# A nanobody against a Brevibacillus PH domain-containing protein

A tyrosine on one of the target's helices met a pair of aromatic rings from our starting nanobody, and it makes a good landmark for this site. The target was a PH domain-containing protein from Brevibacillus. Every structure and every effect on binding described here came from computation, with nothing measured at the bench.

The target sequence: MTKKLSREEIIDTIDKILLAEGTDEEEDLWLEQLSISVPYYQEIYRIIATSTEDLTAEEILDKAKANHKPIIL

The starting nanobody: QLQLVESGGGLVQAGGSLRLSCTASGSAPDMGWFRQGPGKEREFVAYIFKKTGWKYYADSVKGRFTISRDNAKNTLYLQMNSLKSEDTAVYYCAAALRSGGILKNVWGKGTRVTVSS

Folding the sequences together gives this model.
């Protein structure tokens, strides 16, 4: 369960996190997968926490990427 | 379907304290507090993630407000200390839910906090 996720798999993982219907074990796995695949994953959570707008998982990911400085060597 | 009911608002003098409560009608995922002051847009105050316990605060309230939750009671709290006139607002409890592929907040009816000088 340590593979790096594709963009579409990352969006699906965010969707699952947002739905919040997983077991504790499933939700721990989703967080782990997100943290491995998205260096700025904490910004995803900040956007969820602070937004007053209706957002899709894709919009959340894209806003998080835009808010975070790119990882450059 | 999820319903959120706030309580604990009222009139308080500047420098005083209030504790807000929000009870959810069922198991709520992540929850937070937002507020809307007179003539202003609704703004973020504090948020807590159920699973991780991560807490976020608006800069304007850091060090003065404390968010917490009691999962057994489905209740969210906001302890507000050192209140200022700028804190005057209707305070809304929010829970983050996914509906139709979109993150949406479920909002409570609000509880009014008035801080007098």
């Amino acid at each position: 369960m340590t593979k790096k996720l594709s963009r579409e798999e990352i969006i699906d993982t965010i969707d699952k996190i947002l739905l919040a219907e997983g077991t504790d074990e499933e939700e721990d796995l989703w967080l782990e997968q997100l943290s491995i695949s998205v260096p700025y994953y904490q910004e995803i959570y900040r956007i969820i926490a602070t937004s007053t707008e209706d957002l899709t998982a894709e919009e959340i990911l894209d806003k998080a990427k835009a808010n975070h400085k790119p990882i450059i060597l | 379907q999820l319903q959120l009911v706030e309580s604990g608002g009222g009139l308080v003098q500047a420098g005083g304290s209030l504790r807000l409560s929000c009870t959810a009608s069922g198991s709520a995922p992540d929850m937070g507090w937002f507020r809307q002051g007179p003539g202003k847009e609704r703004e973020f105050v504090a948020y807590i993630f159920k699973k991780t316990g991560w807490k976020y605060y608006a800069d304007s309230v850091k060090g003065r407000f404390t968010i917490s939750r009691d999962n057994a009671k489905n209740t969210l709290y906001l302890q507000m200390n050192s209140l200022k006139s700028e804190d005057t607002a209707v305070y809304y409890c929010a829970a983050a839910l996914r509906s139709g592929g979109i993150l949406k907040n479920v909002w409570g009816k609000g509880t009014r906090v008035t801080v007098s000088s």

Numbering runs sequentially along each chain and follows no antibody scheme, which makes our landmark the target's Tyr45. Each mutant was built on the current lead, the best design up to that point, and compared with it.

## The long loop and the aromatic face

The first mutant was Tyr56Val + Ile102Val. The binder's Tyr56 had rested against target Arg46 and Ala49, while Ile102, in the long CDR3 loop, lay on target Asp54 and Leu55. The pair ranked worse than the start, and no reliable pose emerged. Both side chains shrank, so lost packing was plausible, though neither replacement could be blamed alone.

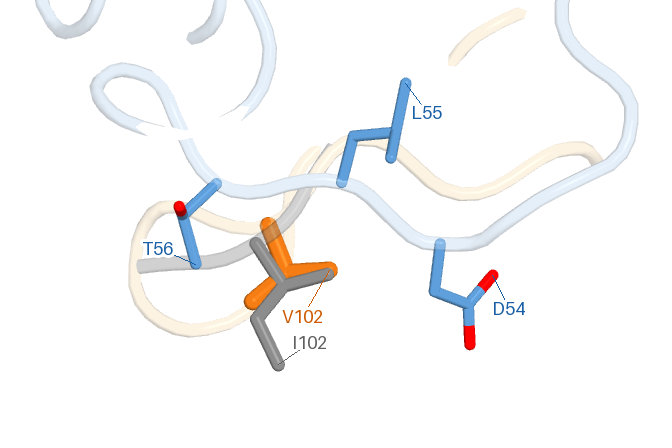
Ile102Val beside target Asp54, Leu55 and Thr56, with the old side chain gray, the new one orange and target residues blue. Each close-up shows one of several predicted models, with close polar atoms joined by dashes; the description keeps to bonds found in a majority of the models.

Gly101Leu added a side chain where the binder had only grazed target Thr56 and Ala57. It ranked about the same and was not kept. The leucine merely brushed those residues and Leu55. Elsewhere, binder Tyr56 reached target Tyr45 and binder Arg98 hydrogen-bonded to the backbone of target Asp15, with no net benefit.

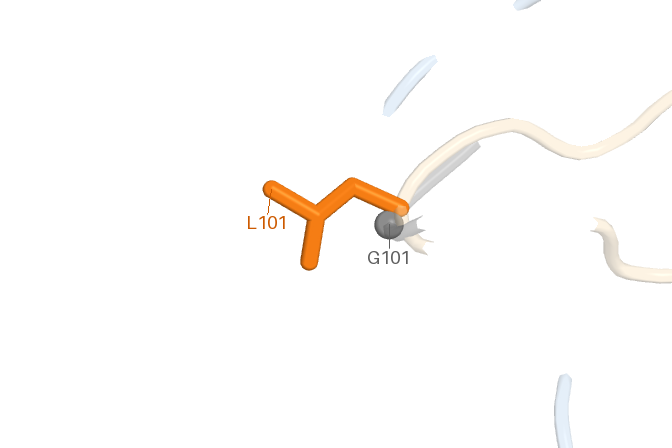
Gly101Leu, with no target residue near enough to be drawn.

Phe49Ile replaced a binder ring that sat on Tyr45, Ile48 and Ala49 of the landmark helix. This mutant was predicted to bind more weakly, and its placement was uncertain. Isoleucine is also hydrophobic, so the ring's broad, flat shape probably mattered.

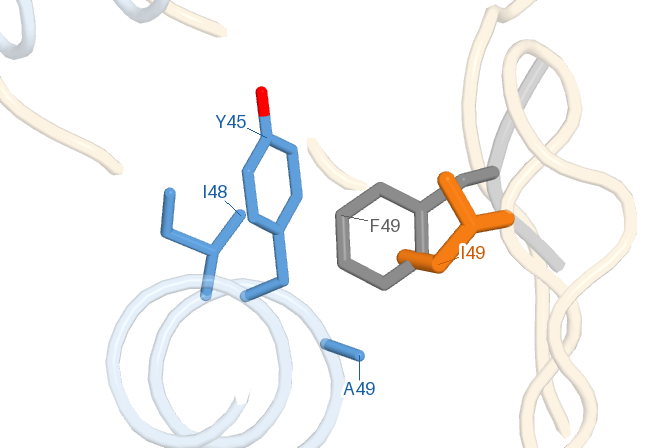
Phe49Ile facing target Tyr45, Ile48 and Ala49.

Phe49Val + Thr52Met changed that same ring along with a threonine that just reached target Leu31. It came out behind in the prediction, without a dependable pose. Valine may have covered too little of the helix, although the methionine's part was unknown.

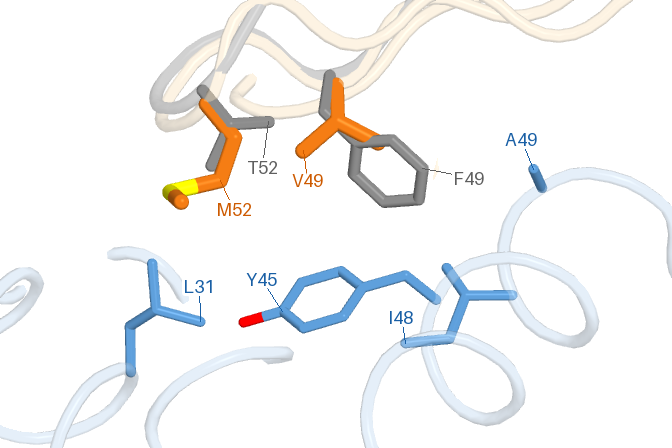
Phe49Val + Thr52Met laid onto the earlier design's pose, near target Leu31, Tyr45, Ile48 and Ala49.

## Around the target's Leu18 and Ser51

Arg98His altered a binder arginine that lay across target Asp15, Leu18 and Leu19 and formed a salt bridge with the aspartate. The mutant was predicted to bind far more tightly and became the current lead. Histidine kept both leucine contacts and traded the salt bridge for a hydrogen bond to Asp15. Perhaps a compact ring suited this partly polar, partly greasy patch because it had less flexibility to give up.

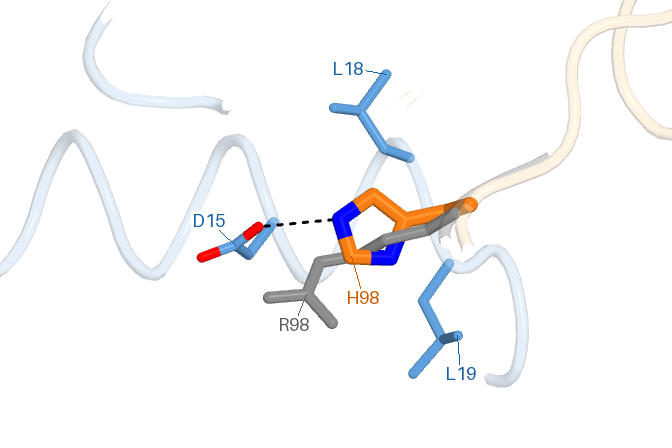
Arg98His with target Asp15, Leu18 and Leu19.

With His98 in place came Tyr56Arg + Leu103Phe. Tyr56 now hydrogen-bonded to target Gln42 besides touching Arg46 and Ala49. The binder's Leu103 nestled against target Leu18 and Ile48, its backbone hydrogen-bonded to that of target Leu55. The mutant ranked far worse and could not be placed with confidence. Repulsion from target Arg46 or crowding by the phenylalanine could each have contributed.

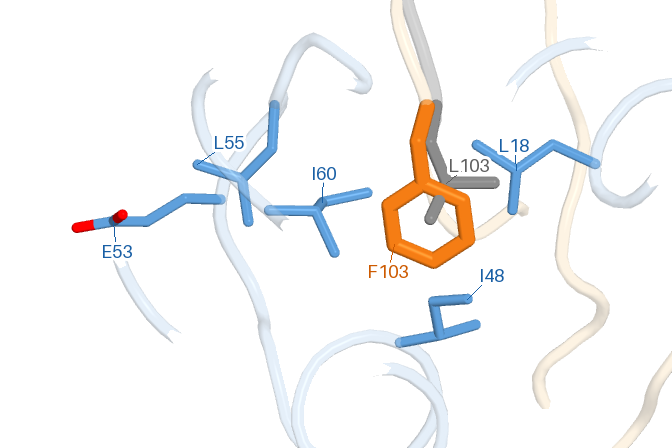
Leu103Phe among target Leu18, Ile48, Leu55 and Ile60.

In Leu97Glu + Asn105Leu, the old leucine had no consistent target contact, while the asparagine hydrogen-bonded to the backbone of Ser51, in a target strand. This pair came out far behind in the prediction. No trustworthy pose was available to separate the added charge from the removed amide.

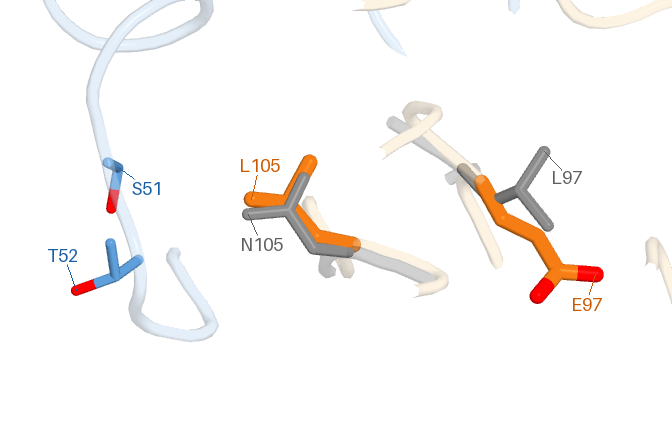
Leu97Glu + Asn105Leu, with target Ser51 and Thr52.

Asn105Leu alone then replaced that partner of target Ser51. It ranked far worse too, so this replacement was enough for a large loss. Leucine leaned on target Thr52, but its side chain cannot hydrogen-bond, and the new packing apparently did not compensate.

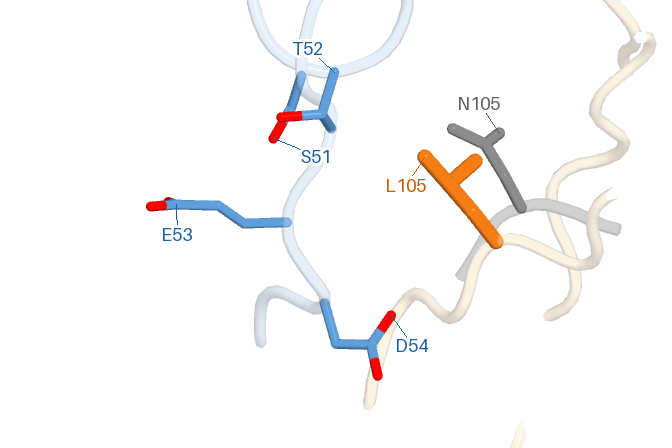
Asn105Leu alongside target Ser51, Thr52, Glu53 and Asp54.

## The helical surface at the target's Tyr45

Tyr47Ile + Trp54Met exchanged two binder aromatics: Tyr47 had covered target Ala49, and Trp54 had spanned target Leu31 and Tyr45. The mutant was predicted to bind far more weakly and gave no convincing arrangement. Losing both rings presumably thinned the hydrophobic contact.

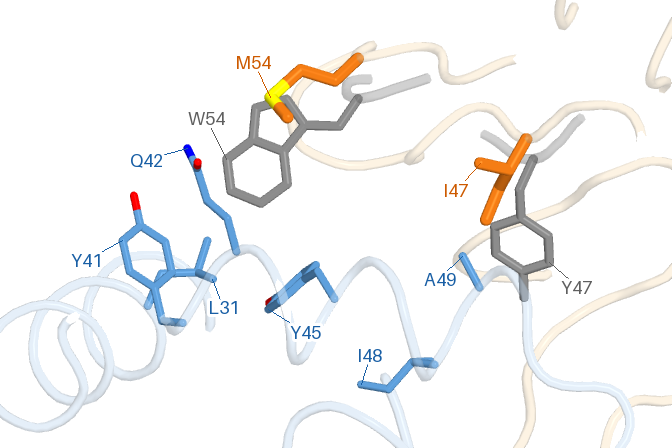
Tyr47Ile + Trp54Met opposite target Leu31, Tyr45 and Ala49.

Trp54Arg changed only the tryptophan lying on target Leu31 and Tyr45. It came out far behind in the prediction, its pose unresolved. A flexible, charged side chain was probably a poor substitute for an indole on this largely nonpolar surface.

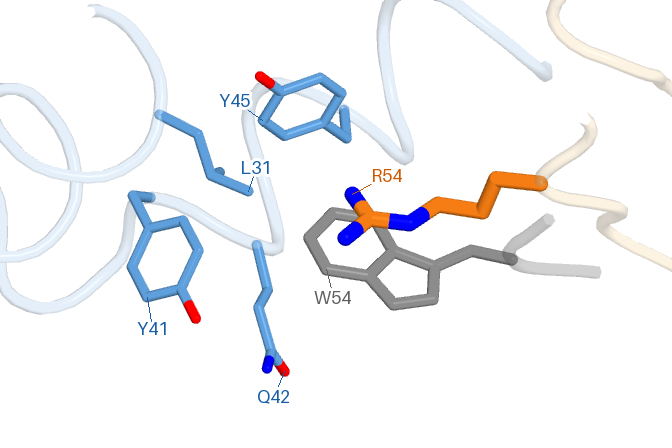
Trp54Arg near target Leu31, Tyr41, Gln42 and Tyr45.

Trp54Met offered those same two target residues an uncharged, hydrophobic partner. It also ranked far worse. Methionine held on to target Tyr45 but lost Leu31, suggesting that the position needed enough breadth to bridge both.

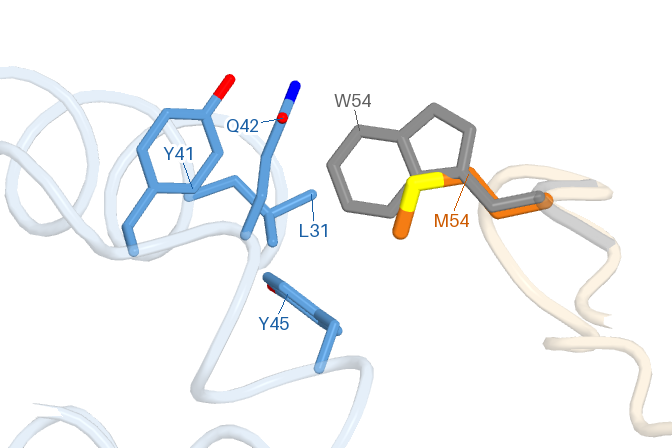
Trp54Met near target Leu31, Tyr41, Gln42 and Tyr45.

## Along CDR3 and its neighbors

Leu103His put a polar ring where the binder's leucine had contacted target Leu18 and Ile48 and paired its backbone with Leu55. This mutant ranked better, and His103 joined His98 in the current lead. Both the packing partners and the backbone bond stayed the same, so the contacts did not explain the gain.

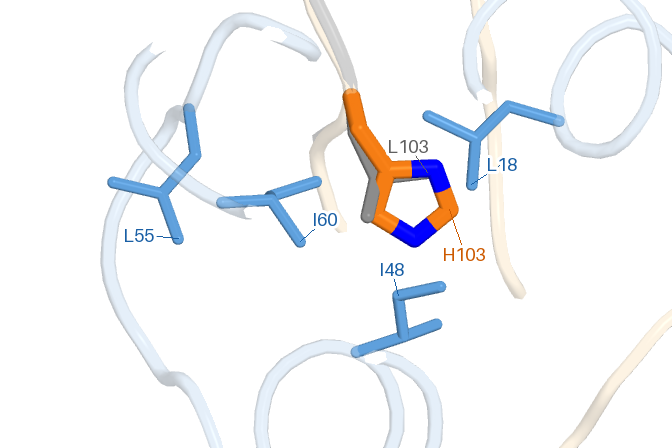
Leu103His among target Leu18, Ile48, Leu55 and Ile60.

Gly101Leu returned on this new background, where the glycine skimmed target Asp15, Leu55, Thr56 and Ala57. The mutant was predicted to bind far more weakly. Leucine made the same faint contacts, which left the cause unclear. Recall that this replacement had been neutral in the starting design: the loop may have become less accommodating with its two histidines.

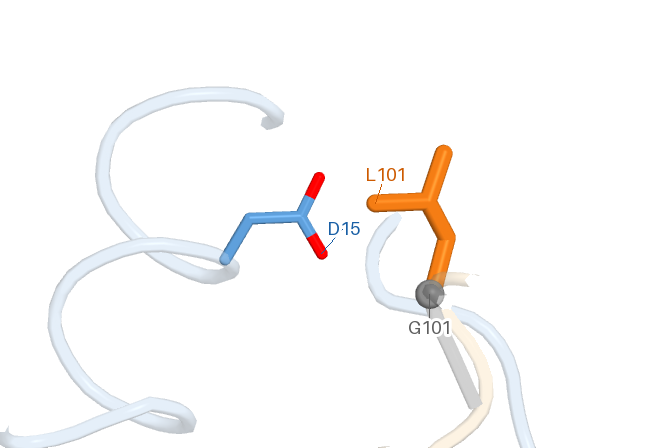
Gly101Leu beside target Asp15.

Phe49Leu + Gly101Arg changed that lightly touching glycine together with the ring on target Tyr45, Ile48 and Ala49. It ranked far worse, and its position on the target was unsettled. Each site had already proved sensitive alone, so either replacement, or both, could have been responsible.

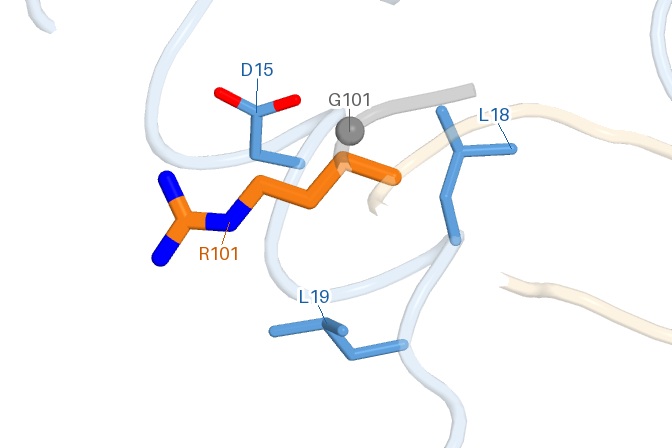
Gly101Arg with target Asp15, Leu18 and Leu19.

Asn105Thr put a shorter polar residue in place of the asparagine bonded to the backbone of target Ser51. In the prediction it came out far behind. Threonine scarcely reached Ser51, and binder Trp54 lost target Leu31, although binder Lys51 gained a hydrogen bond to the backbone of target Asp24. Taken with the leucine result, this suggested that the amide's reach and geometry mattered.

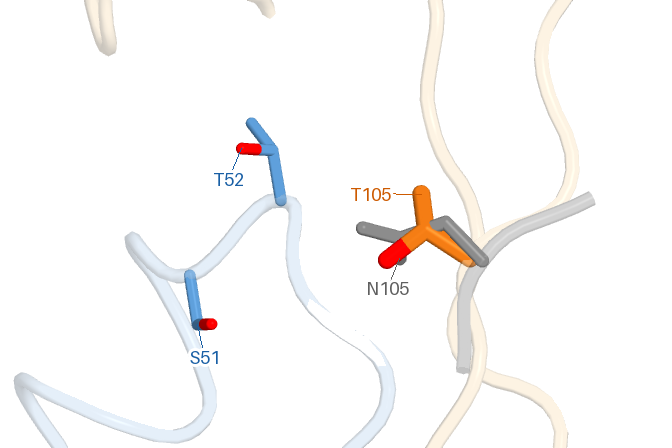
Asn105Thr next to target Ser51 and Thr52.

Pro29Asn + His103Arg replaced a proline with no lasting target contact and the histidine that lay on target Leu18 and Ile48. The mutant was predicted to bind more tightly and became the current lead. Asn29 only grazed target Leu18 and Ala20. Arg103 kept the packing and the backbone pairing with target Leu55, and added a hydrogen bond to the backbone of target Ile48. That bond was a plausible source of the gain, but neither replacement was tried alone.

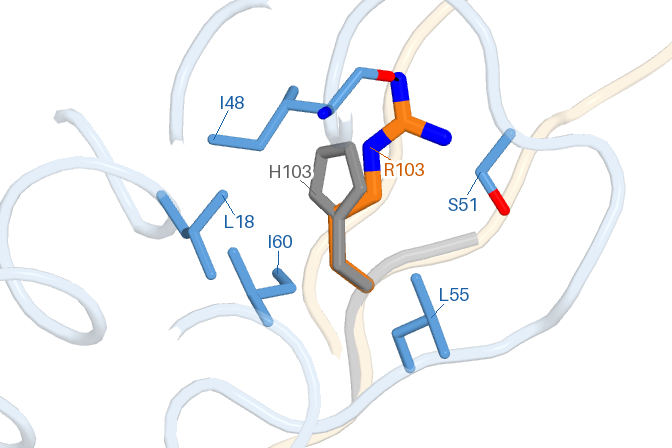
His103Arg among target Leu18, Ile48, Ser51, Leu55 and Ile60.

## The whole interface

The best design overall carried Pro29Asn + Arg98His + Leu103Arg relative to the start. It ranked far better than the starting nanobody, and its interface was predicted with confidence.

Its sequence: QLQLVESGGGLVQAGGSLRLSCTASGSANDMGWFRQGPGKEREFVAYIFKKTGWKYYADSVKGRFTISRDNAKNTLYLQMNSLKSEDTAVYYCAAALHSGGIRKNVWGKGTRVTVSS

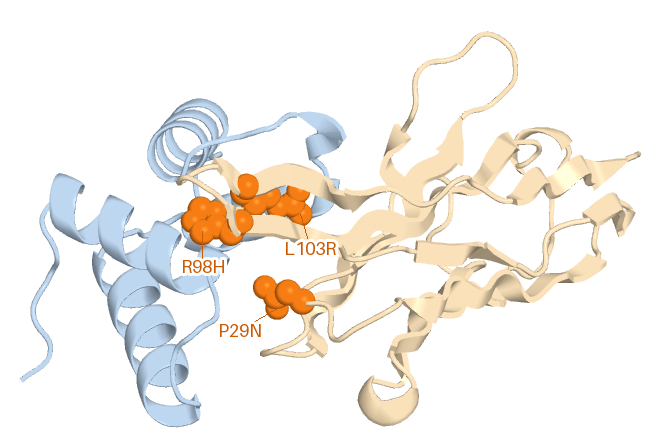
The final complex, with the target pale blue, the binder pale orange and the side chains that differ from the start as orange spheres.

So what did this target want from a binder? Around its Tyr45, the predictions favored broad aromatics: binder Phe49 over the helix and Trp54 reaching across to target Leu31. Binder Tyr47 and Tyr56 completed that face, though they were only ever replaced in double mutants. Around it, binder Phe34 and Phe44 both met target Thr50, and Lys51 formed salt bridges with target Asp24 and Asp28, all at positions that were never varied.

In CDR3, the predictions favored side chains that combined packing with polarity: histidine at 98 against the target's Asp15, Leu18 and Leu19, and at 103 histidine or, together with Asn29, arginine against the target's Leu18 and Ile48. They also favored asparagine at 105, bonded to the backbone of target Ser51. They counted against aliphatic substitutes for Phe49, methionine or arginine for Trp54, leucine or threonine for Asn105, and a bulky residue at 101 once the two histidines were in place.